Designing an antibody Fv against a DUF1778 domain-containing protein

A lysine sits in a loop of our target, a DUF1778 domain-containing protein, flanked by a glutamate and a leucine. It offers a binder both a positive charge and a long hydrocarbon stem.

The target: MRTTKATLAVERLKTRTGNTRYAAVSMPGDLFYLTDRSSGTAEKLCAPLPPDEFVAFVNAIAPPAPRKASKLDVAFEEKIRNAKR

The starting Fv, with heavy (HC) and light (LC) chains: VH: EVQLVESGGGLVQPGGSLRLSCAASGFTLSKYLMNWVRQAPGKGLEWVGQIHKYQNVTTTHYAESVKGRFTISRDDSKNSLYLQMNSLKTEDTAVYYCARAPFNTFDYFDYWGQGTTVTVSS VL: DIVMTQTPLSLSVTPGQPASISCKSSQSLLLPLGVQSLNWVLQKPGQSPQRLIYEASKRDSGVPDRFSGSGSGTDFTLKISRVEAEDVGVYYCMQSLYLYTFGQGTKLEIK

Structure prediction before any mutation:
Amino acid sequence: MRTTKATLAVERLKTRTGNTRYAAVSMPGDLFYLTDRSSGTAEKLCAPLPPDEFVAFVNAIAPPAPRKASKLDVAFEEKIRNAKR
Amino acid sequence: EVQLVESGGGLVQPGGSLRLSCAASGFTLSKYLMNWVRQAPGKGLEWVGQIHKYQNVTTTHYAESVKGRFTISRDDSKNSLYLQMNSLKTEDTAVYYCARAPFNTFDYFDYWGQGTTVTVSS
Amino acid sequence: DIVMTQTPLSLSVTPGQPASISCKSSQSLLLPLGVQSLNWVLQKPGQSPQRLIYEASKRDSGVPDRFSGSGSGTDFTLKISRVEAEDVGVYYCMQSLYLYTFGQGTKLEIK
């Protein structure tokens, strides 16, 4: 459940930024940190965070355009979510 | 060449407030994970909190002992870190250090300031 | 919270002799790719703390090779092969797995 939220948030980030190297790294105690695998090391881009705080951090990176244009963004996010298998 | 200089310590009564500053030179403060660490007289080190920025996102984290009372902030134009301390208690009496974690790892502190002393007593 | 326990809390050593400090965490400090989130910090008398060892066993720049860190999971050790007068101070272990927690410190003195 919480792992799914973290994975989905990172998939949306990869889509909106075009950076496919982003990954959520799971840690003991139900913690996650964000990494960019292009560096050749598993760099932490944030402190390890509980799922809700991790998702909030990831969602804040390069956020989508304001909600008046967001109907297309919502539909796109739903496609990403539905394709996630 | 990397330097961290704390200031703003002093004597304050319980329940009072105090604002500490940490002036950074030799590096761009907003590109690093910055921390406050304190040391009560004759005691060991205690982590207080951190502030971190990644791209457009700023996050802060605090030790339970100070959560809700202390606030970490940053002024990038002054390359300075701040610690606002409210509702001070006698157990907050300590030397306060600012400490930098190196870029690309968040596992340790590579530079420490000289510290500034906060005394909380009646 | 992750609790860090150091032993001994005080250590008096004859110059030239070895010293060993133990650090135990309440949970594993292992990160992916085998990284141990355990650090050693030295505070010399009257000075600010300074980094000594990171990732359990990697020496900071300028740290003499008589200092060595070892251990994994929950049990870690700092060893000084030959103690010198300049090594006096308080040694702290610090976990960096989730936020940061210091051990109580081990005061090293020359006898």

Numbering runs sequentially along each chain, making that lysine target Lys44. Every structure and change in binding here is predicted, not measured. Each design is built on, and compared with, the best so far: the working design.

What happens with HC His52→Tyr, in CDR-H2, where the histidine just grazes target Leu45 and Cys46? The design ranks lower than the start. It cannot be placed reliably on the target, so we can only guess that the larger ring lacks room in these surroundings.

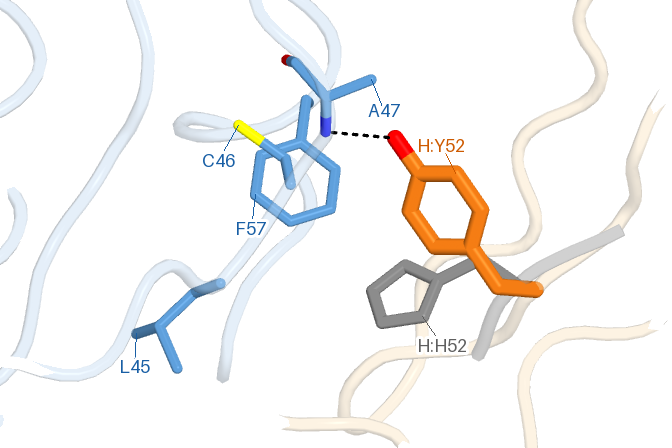
HC His52→Tyr near target Leu45, Cys46, Ala47 and Phe57, with the old side chain gray, the new one orange and target residues blue. Throughout, dashed lines are the polar contacts of just the one model drawn; some don't hold up in repeat predictions, and the text doesn't count them.

How about HC Asn56→Tyr + HC Asp107→Tyr? The asparagine hydrogen-bonds to the backbone of target Ala60 and Ala62, and the aspartate forms a salt bridge with target Lys44. This pair is predicted to bind worse. Its geometry is uncertain, though giving up the charge pair is a plausible cost.

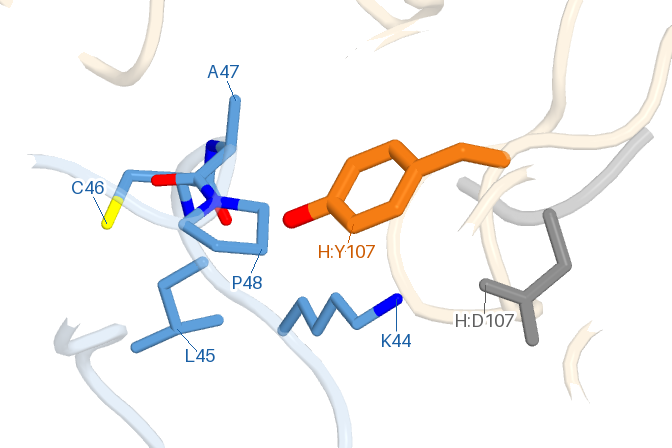
HC Asp107→Tyr beside target Lys44 through Pro48.

What do you expect from HC His52→Val + HC Asn104→His? The histidine skims target Leu45 and Cys46, while the asparagine, in CDR-H3, rests against target Glu43. The result scores below the start, with no dependable structure to tell us which mutation is responsible.

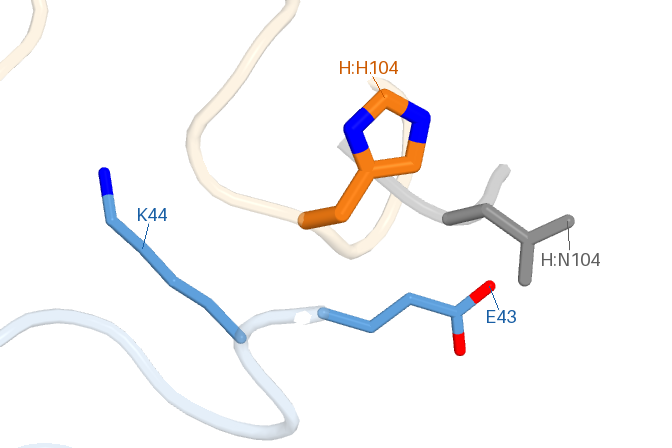
HC Asn104→His with target Glu43 and Lys44.

Where does HC His52→Phe + HC Thr105→Ser + LC Tyr98→Asn land? Besides the lightly engaged histidine, it replaces a threonine with no stable target contact and a CDR-L3 tyrosine lying against target Leu31 and Pro48. It ranks lower, so the start remains our working design. The new contacts are unresolved, but a small polar asparagine may cover that nonpolar patch poorly.

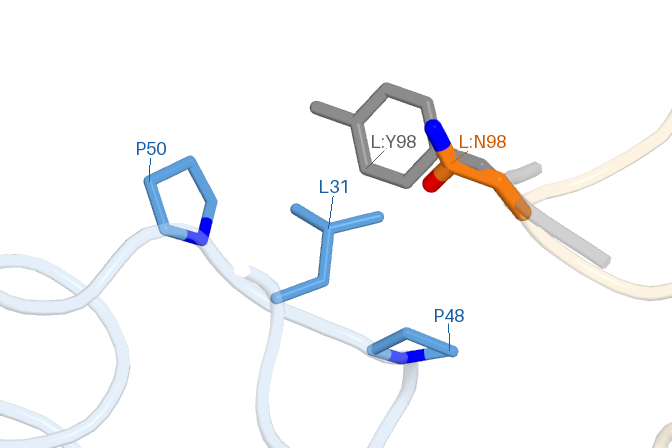
LC Tyr98→Asn with target Leu31, Pro48 and Pro50.

And HC Leu33→Ala + HC His52→Tyr + LC Tyr98→Phe? The CDR-H1 leucine has no lasting target contact, the histidine brushes target Leu45 and Cys46, and the LC tyrosine covers target Leu31 and Pro48. This combination ranks higher and becomes the working design.

HC Tyr52 now presses against target Cys46 and Ala47 and hydrogen-bonds to the latter's backbone. LC Phe98 meets target Leu31 and Pro50, although LC contacts with target Val25, Met27 and Lys44 fall away. Since HC Tyr52 alone ranks lower, context matters. Perhaps HC Ala33, itself off the target, makes room for the ring, but no design isolates that effect.

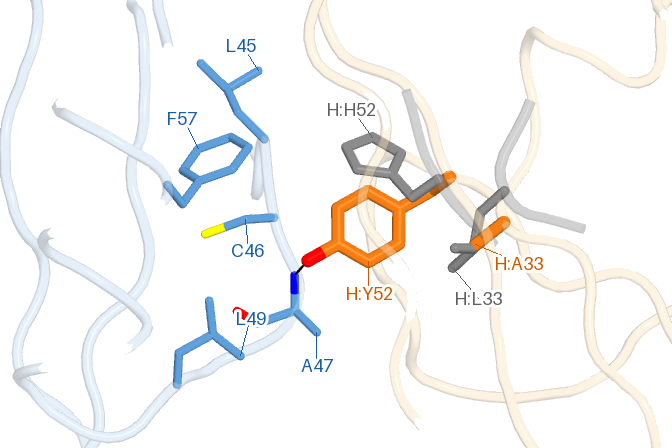
HC His52→Tyr + HC Leu33→Ala with target Leu45, Cys46, Ala47, Leu49 and Phe57.

What does LC Phe98→Arg do, where the ring lies on target Leu31 and Pro50? It is predicted to bind far worse. No trustworthy arrangement emerges, but a charge is probably ill suited to this hydrophobic surface.

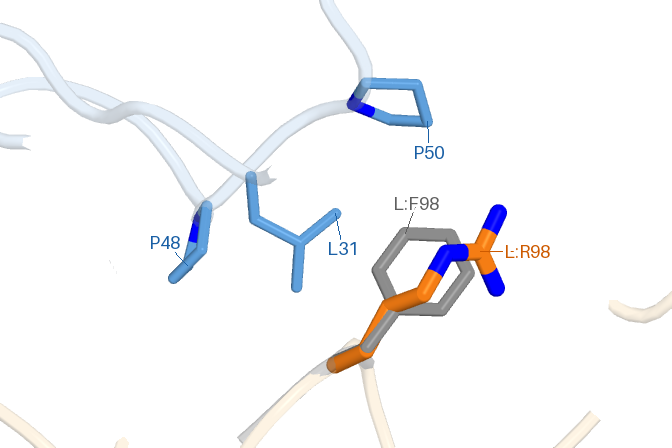
LC Phe98→Arg with target Leu31, Pro48 and Pro50.

What about HC Tyr108→Gly, at a CDR-H3 position with no consistent target contact? The design scores far above the working design and replaces it.

The glycine makes no steady contact either, but the interface rearranges. HC His61 reaches target Ala47, HC Phe103 gains a backbone hydrogen bond with target Lys44, and HC Phe106 trades target Cys46 and Ala47 for target Tyr33. HC Asn104 loses a hydrogen bond to target Glu43. Less bulk or a more flexible backbone may let the loop settle better.

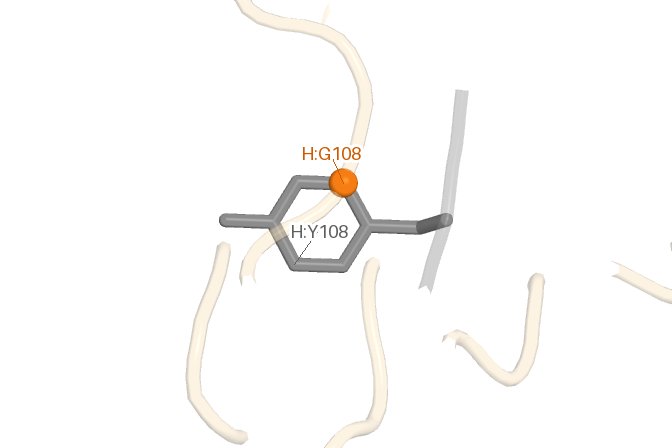
HC Tyr108→Gly, with no target residue close enough to draw.

How does HC Tyr52→Asn + HC Asn104→Trp + HC Phe106→Glu fare? The tyrosine holds target Cys46 and Ala47; the asparagine touches target Glu43 and bonds backbone to backbone with target Lys44; the phenylalanine contacts target Tyr33, Lys44 and Pro48. The design ranks far lower, and its placement is unclear. Exchanging packed rings for polar groups is a likely cost, though the tryptophan could contribute.

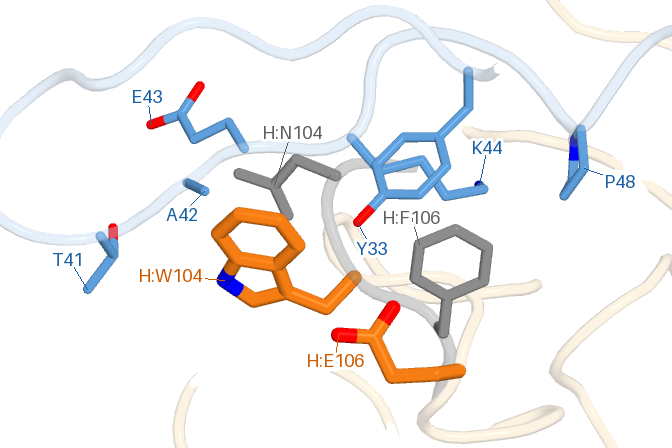
HC Asn104→Trp + HC Phe106→Glu with target Tyr33, Glu43, Lys44 and Pro48.

What follows from HC Asn104→Tyr + LC Leu31→Asp? The asparagine engages target Glu43 and the Lys44 backbone, while the CDR-L1 leucine only grazes target Tyr33. This pair is predicted to bind better, and both mutations carry forward.

HC Tyr104 keeps the backbone bond and spans target Glu43 and Leu45. LC Asp31 hydrogen-bonds to target Tyr33 and forms a salt bridge with target Lys44. Meanwhile, HC Phe106 moves from target Tyr33 and Pro48 to Leu45 and Cys46, LC Pro32 regains target Val25, and HC Phe103 loses its backbone bond. Charge pairing and broader packing may both help, but we cannot separate them here.

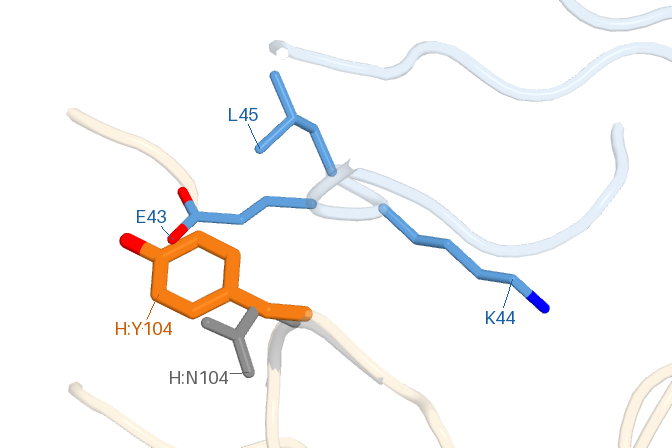
HC Asn104→Tyr with target Glu43, Lys44 and Leu45.

What would you say to HC Tyr54→Asp + LC Leu97→Ile + LC Phe98→Tyr? The HC tyrosine hydrogen-bonds to target Tyr22 and nestles among it and target Leu45, Phe57 and Ile61. Both LC residues touch target Met27, the phenylalanine also reaching target Pro28 and Leu31. The result scores far below the working design. Without a reliable structure, an aspartate in that hydrophobic cluster is only the leading suspect.

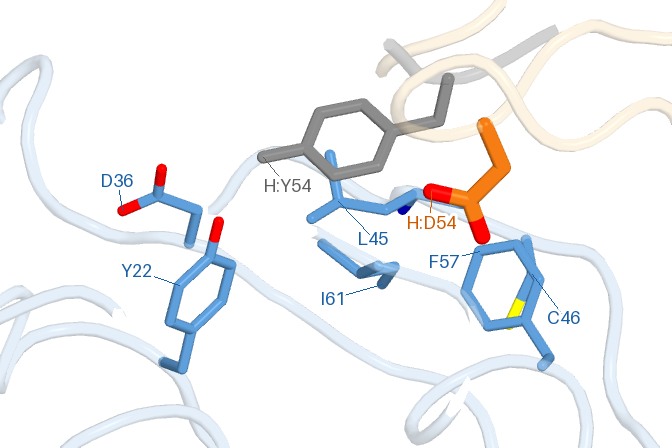
HC Tyr54→Asp with target Tyr22, Leu45, Phe57 and Ile61.

Which way does HC Thr105→Pro go, when the threonine scarcely reaches target Lys44? It ranks lower. Proline makes the same faint contact, but neighboring HC Tyr104 loses its backbone bond with that lysine, suggesting that the rigid ring distorts the loop.

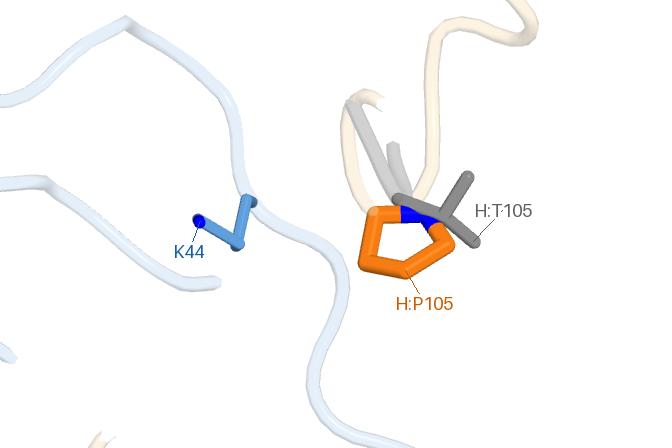
HC Thr105→Pro beside target Lys44.

What of HC Phe103→Gln, where the ring leans on target Leu45? Predicted binding is about the same, and the working design stays. Glutamine has no stable target contact, but HC Phe106 picks up target Ala47, which may compensate.

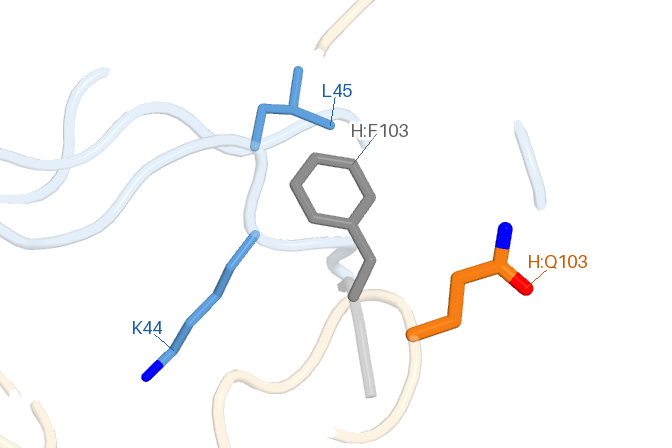
HC Phe103→Gln with target Lys44 and Leu45.

How does LC Asp31→Trp compare, replacing the partner of target Tyr33 and Lys44? It scores far below the working design. Tryptophan merely brushes target Tyr33, and the binder shifts: LC Phe98 gains target Pro48, while other residues lose packing against target Leu45, Val25 and Tyr33. The aspartate's hydrogen bond and salt bridge appear to anchor this region in a way bulk cannot.

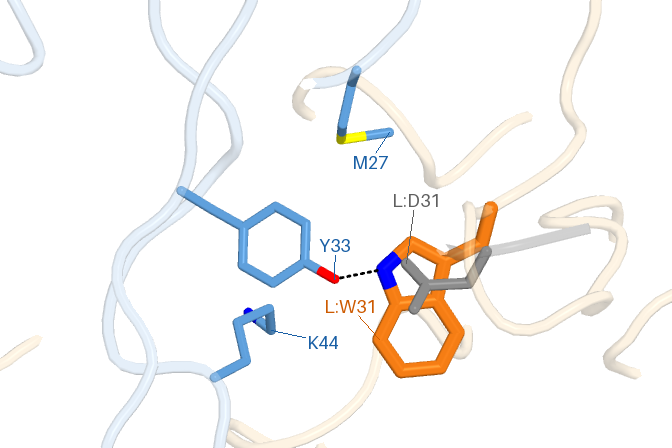
LC Asp31→Trp with target Met27, Tyr33 and Lys44.

And LC Leu33→Val, where the CDR-L1 leucine contacts target Tyr33, Ala42 and Lys44? The two designs rank about level, so leucine stays. Valine keeps target Tyr33 and Ala42, suggesting that the extra reach to the lysine adds little.

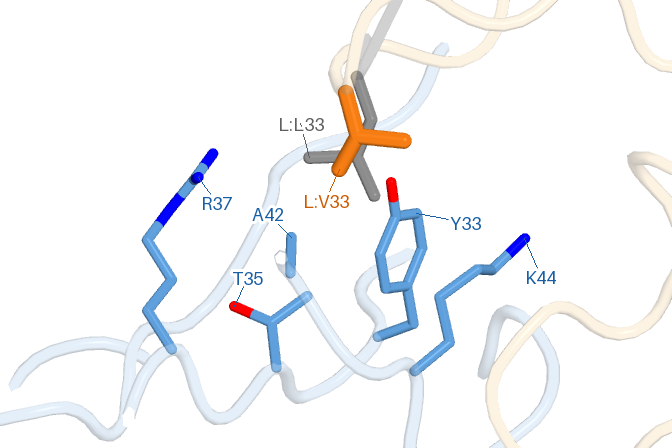
LC Leu33→Val with target Tyr33, Ala42 and Lys44.

What comes of HC Thr59→Ser, at a CDR-H2 position just skirting target Phe57? The ranking hardly moves, and the mutation is not kept. Serine makes the same glancing contact, so the methyl group seems dispensable.

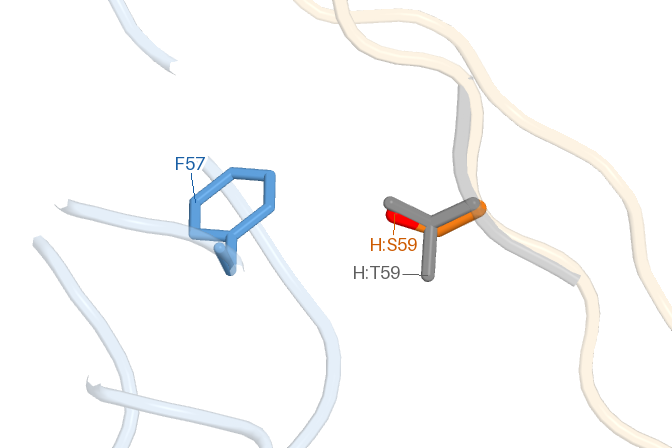
HC Thr59→Ser beside target Phe57.

Where would you put LC Pro32→Leu + LC Phe98→Met? The proline sits against target Val25 and Met27, and the phenylalanine against target Met27, Pro28 and Leu31. This design is predicted to bind worse.

Leucine retains only target Val25, and methionine only target Met27. HC His61 gains target Leu49, but HC Phe106 leaves target Leu45, and target Tyr33 loses its hydrogen bond with LC Asp31 and its packing with LC Leu33. The proline may shape CDR-L1, and the flat ring may cover its patch better; either could explain the drop.

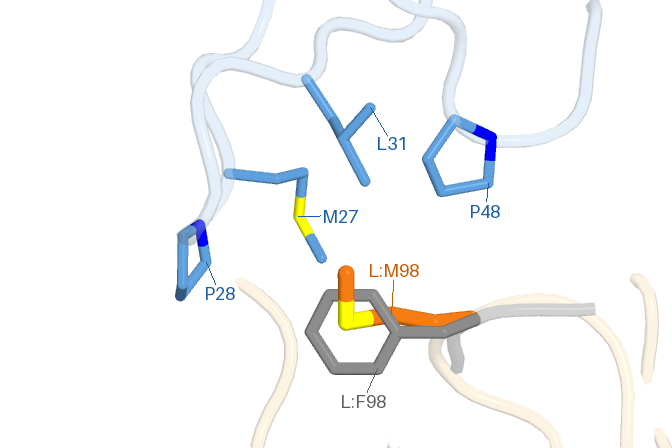
LC Phe98→Met with target Met27, Pro28, Leu31 and Pro48.

The best design overall therefore carries HC Leu33→Ala + HC His52→Tyr + HC Asn104→Tyr + HC Tyr108→Gly + LC Leu31→Asp + LC Tyr98→Phe. It ranks far higher than the start, and its interface is predicted with confidence.

Its sequence: VH: EVQLVESGGGLVQPGGSLRLSCAASGFTLSKYAMNWVRQAPGKGLEWVGQIYKYQNVTTTHYAESVKGRFTISRDDSKNSLYLQMNSLKTEDTAVYYCARAPFYTFDGFDYWGQGTTVTVSS VL: DIVMTQTPLSLSVTPGQPASISCKSSQSLLDPLGVQSLNWVLQKPGQSPQRLIYEASKRDSGVPDRFSGSGSGTDFTLKISRVEAEDVGVYYCMQSLFLYTFGQGTKLEIK

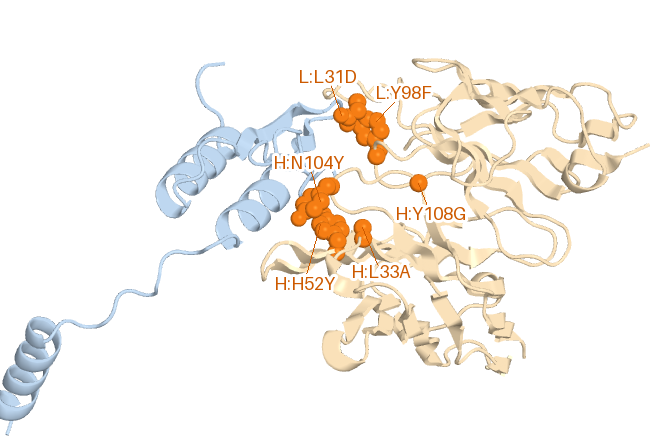
The whole final complex, with the target pale blue, the binder pale orange and side chains that differ from the start as orange spheres.

So what does this target want from a binder? The predictions favor aromatic cover: HC Tyr54 among target Tyr22, Leu45, Phe57 and Ile61, with HC Val57 alongside; HC Tyr52, Tyr104 and Phe106 along the target loop from Glu43 to Ala47; and LC Phe98 over target Met27, Pro28 and Leu31. They also favor hydrogen bonds to that loop's backbone, and a short acidic side chain at LC 31 to engage target Tyr33 and Lys44.

Away from the contacts, they favor glycine at HC 108, and they support HC Tyr52 only in the company it arrives with, HC Ala33 and LC Phe98. HC 59, HC 103 and LC 33 tolerate the substitutions tried. The predictions argue against arginine at LC 98, tryptophan at LC 31 and proline at HC 105 and, less certainly because other mutations come along, against acidic residues in place of the rings at HC 54 and HC 106.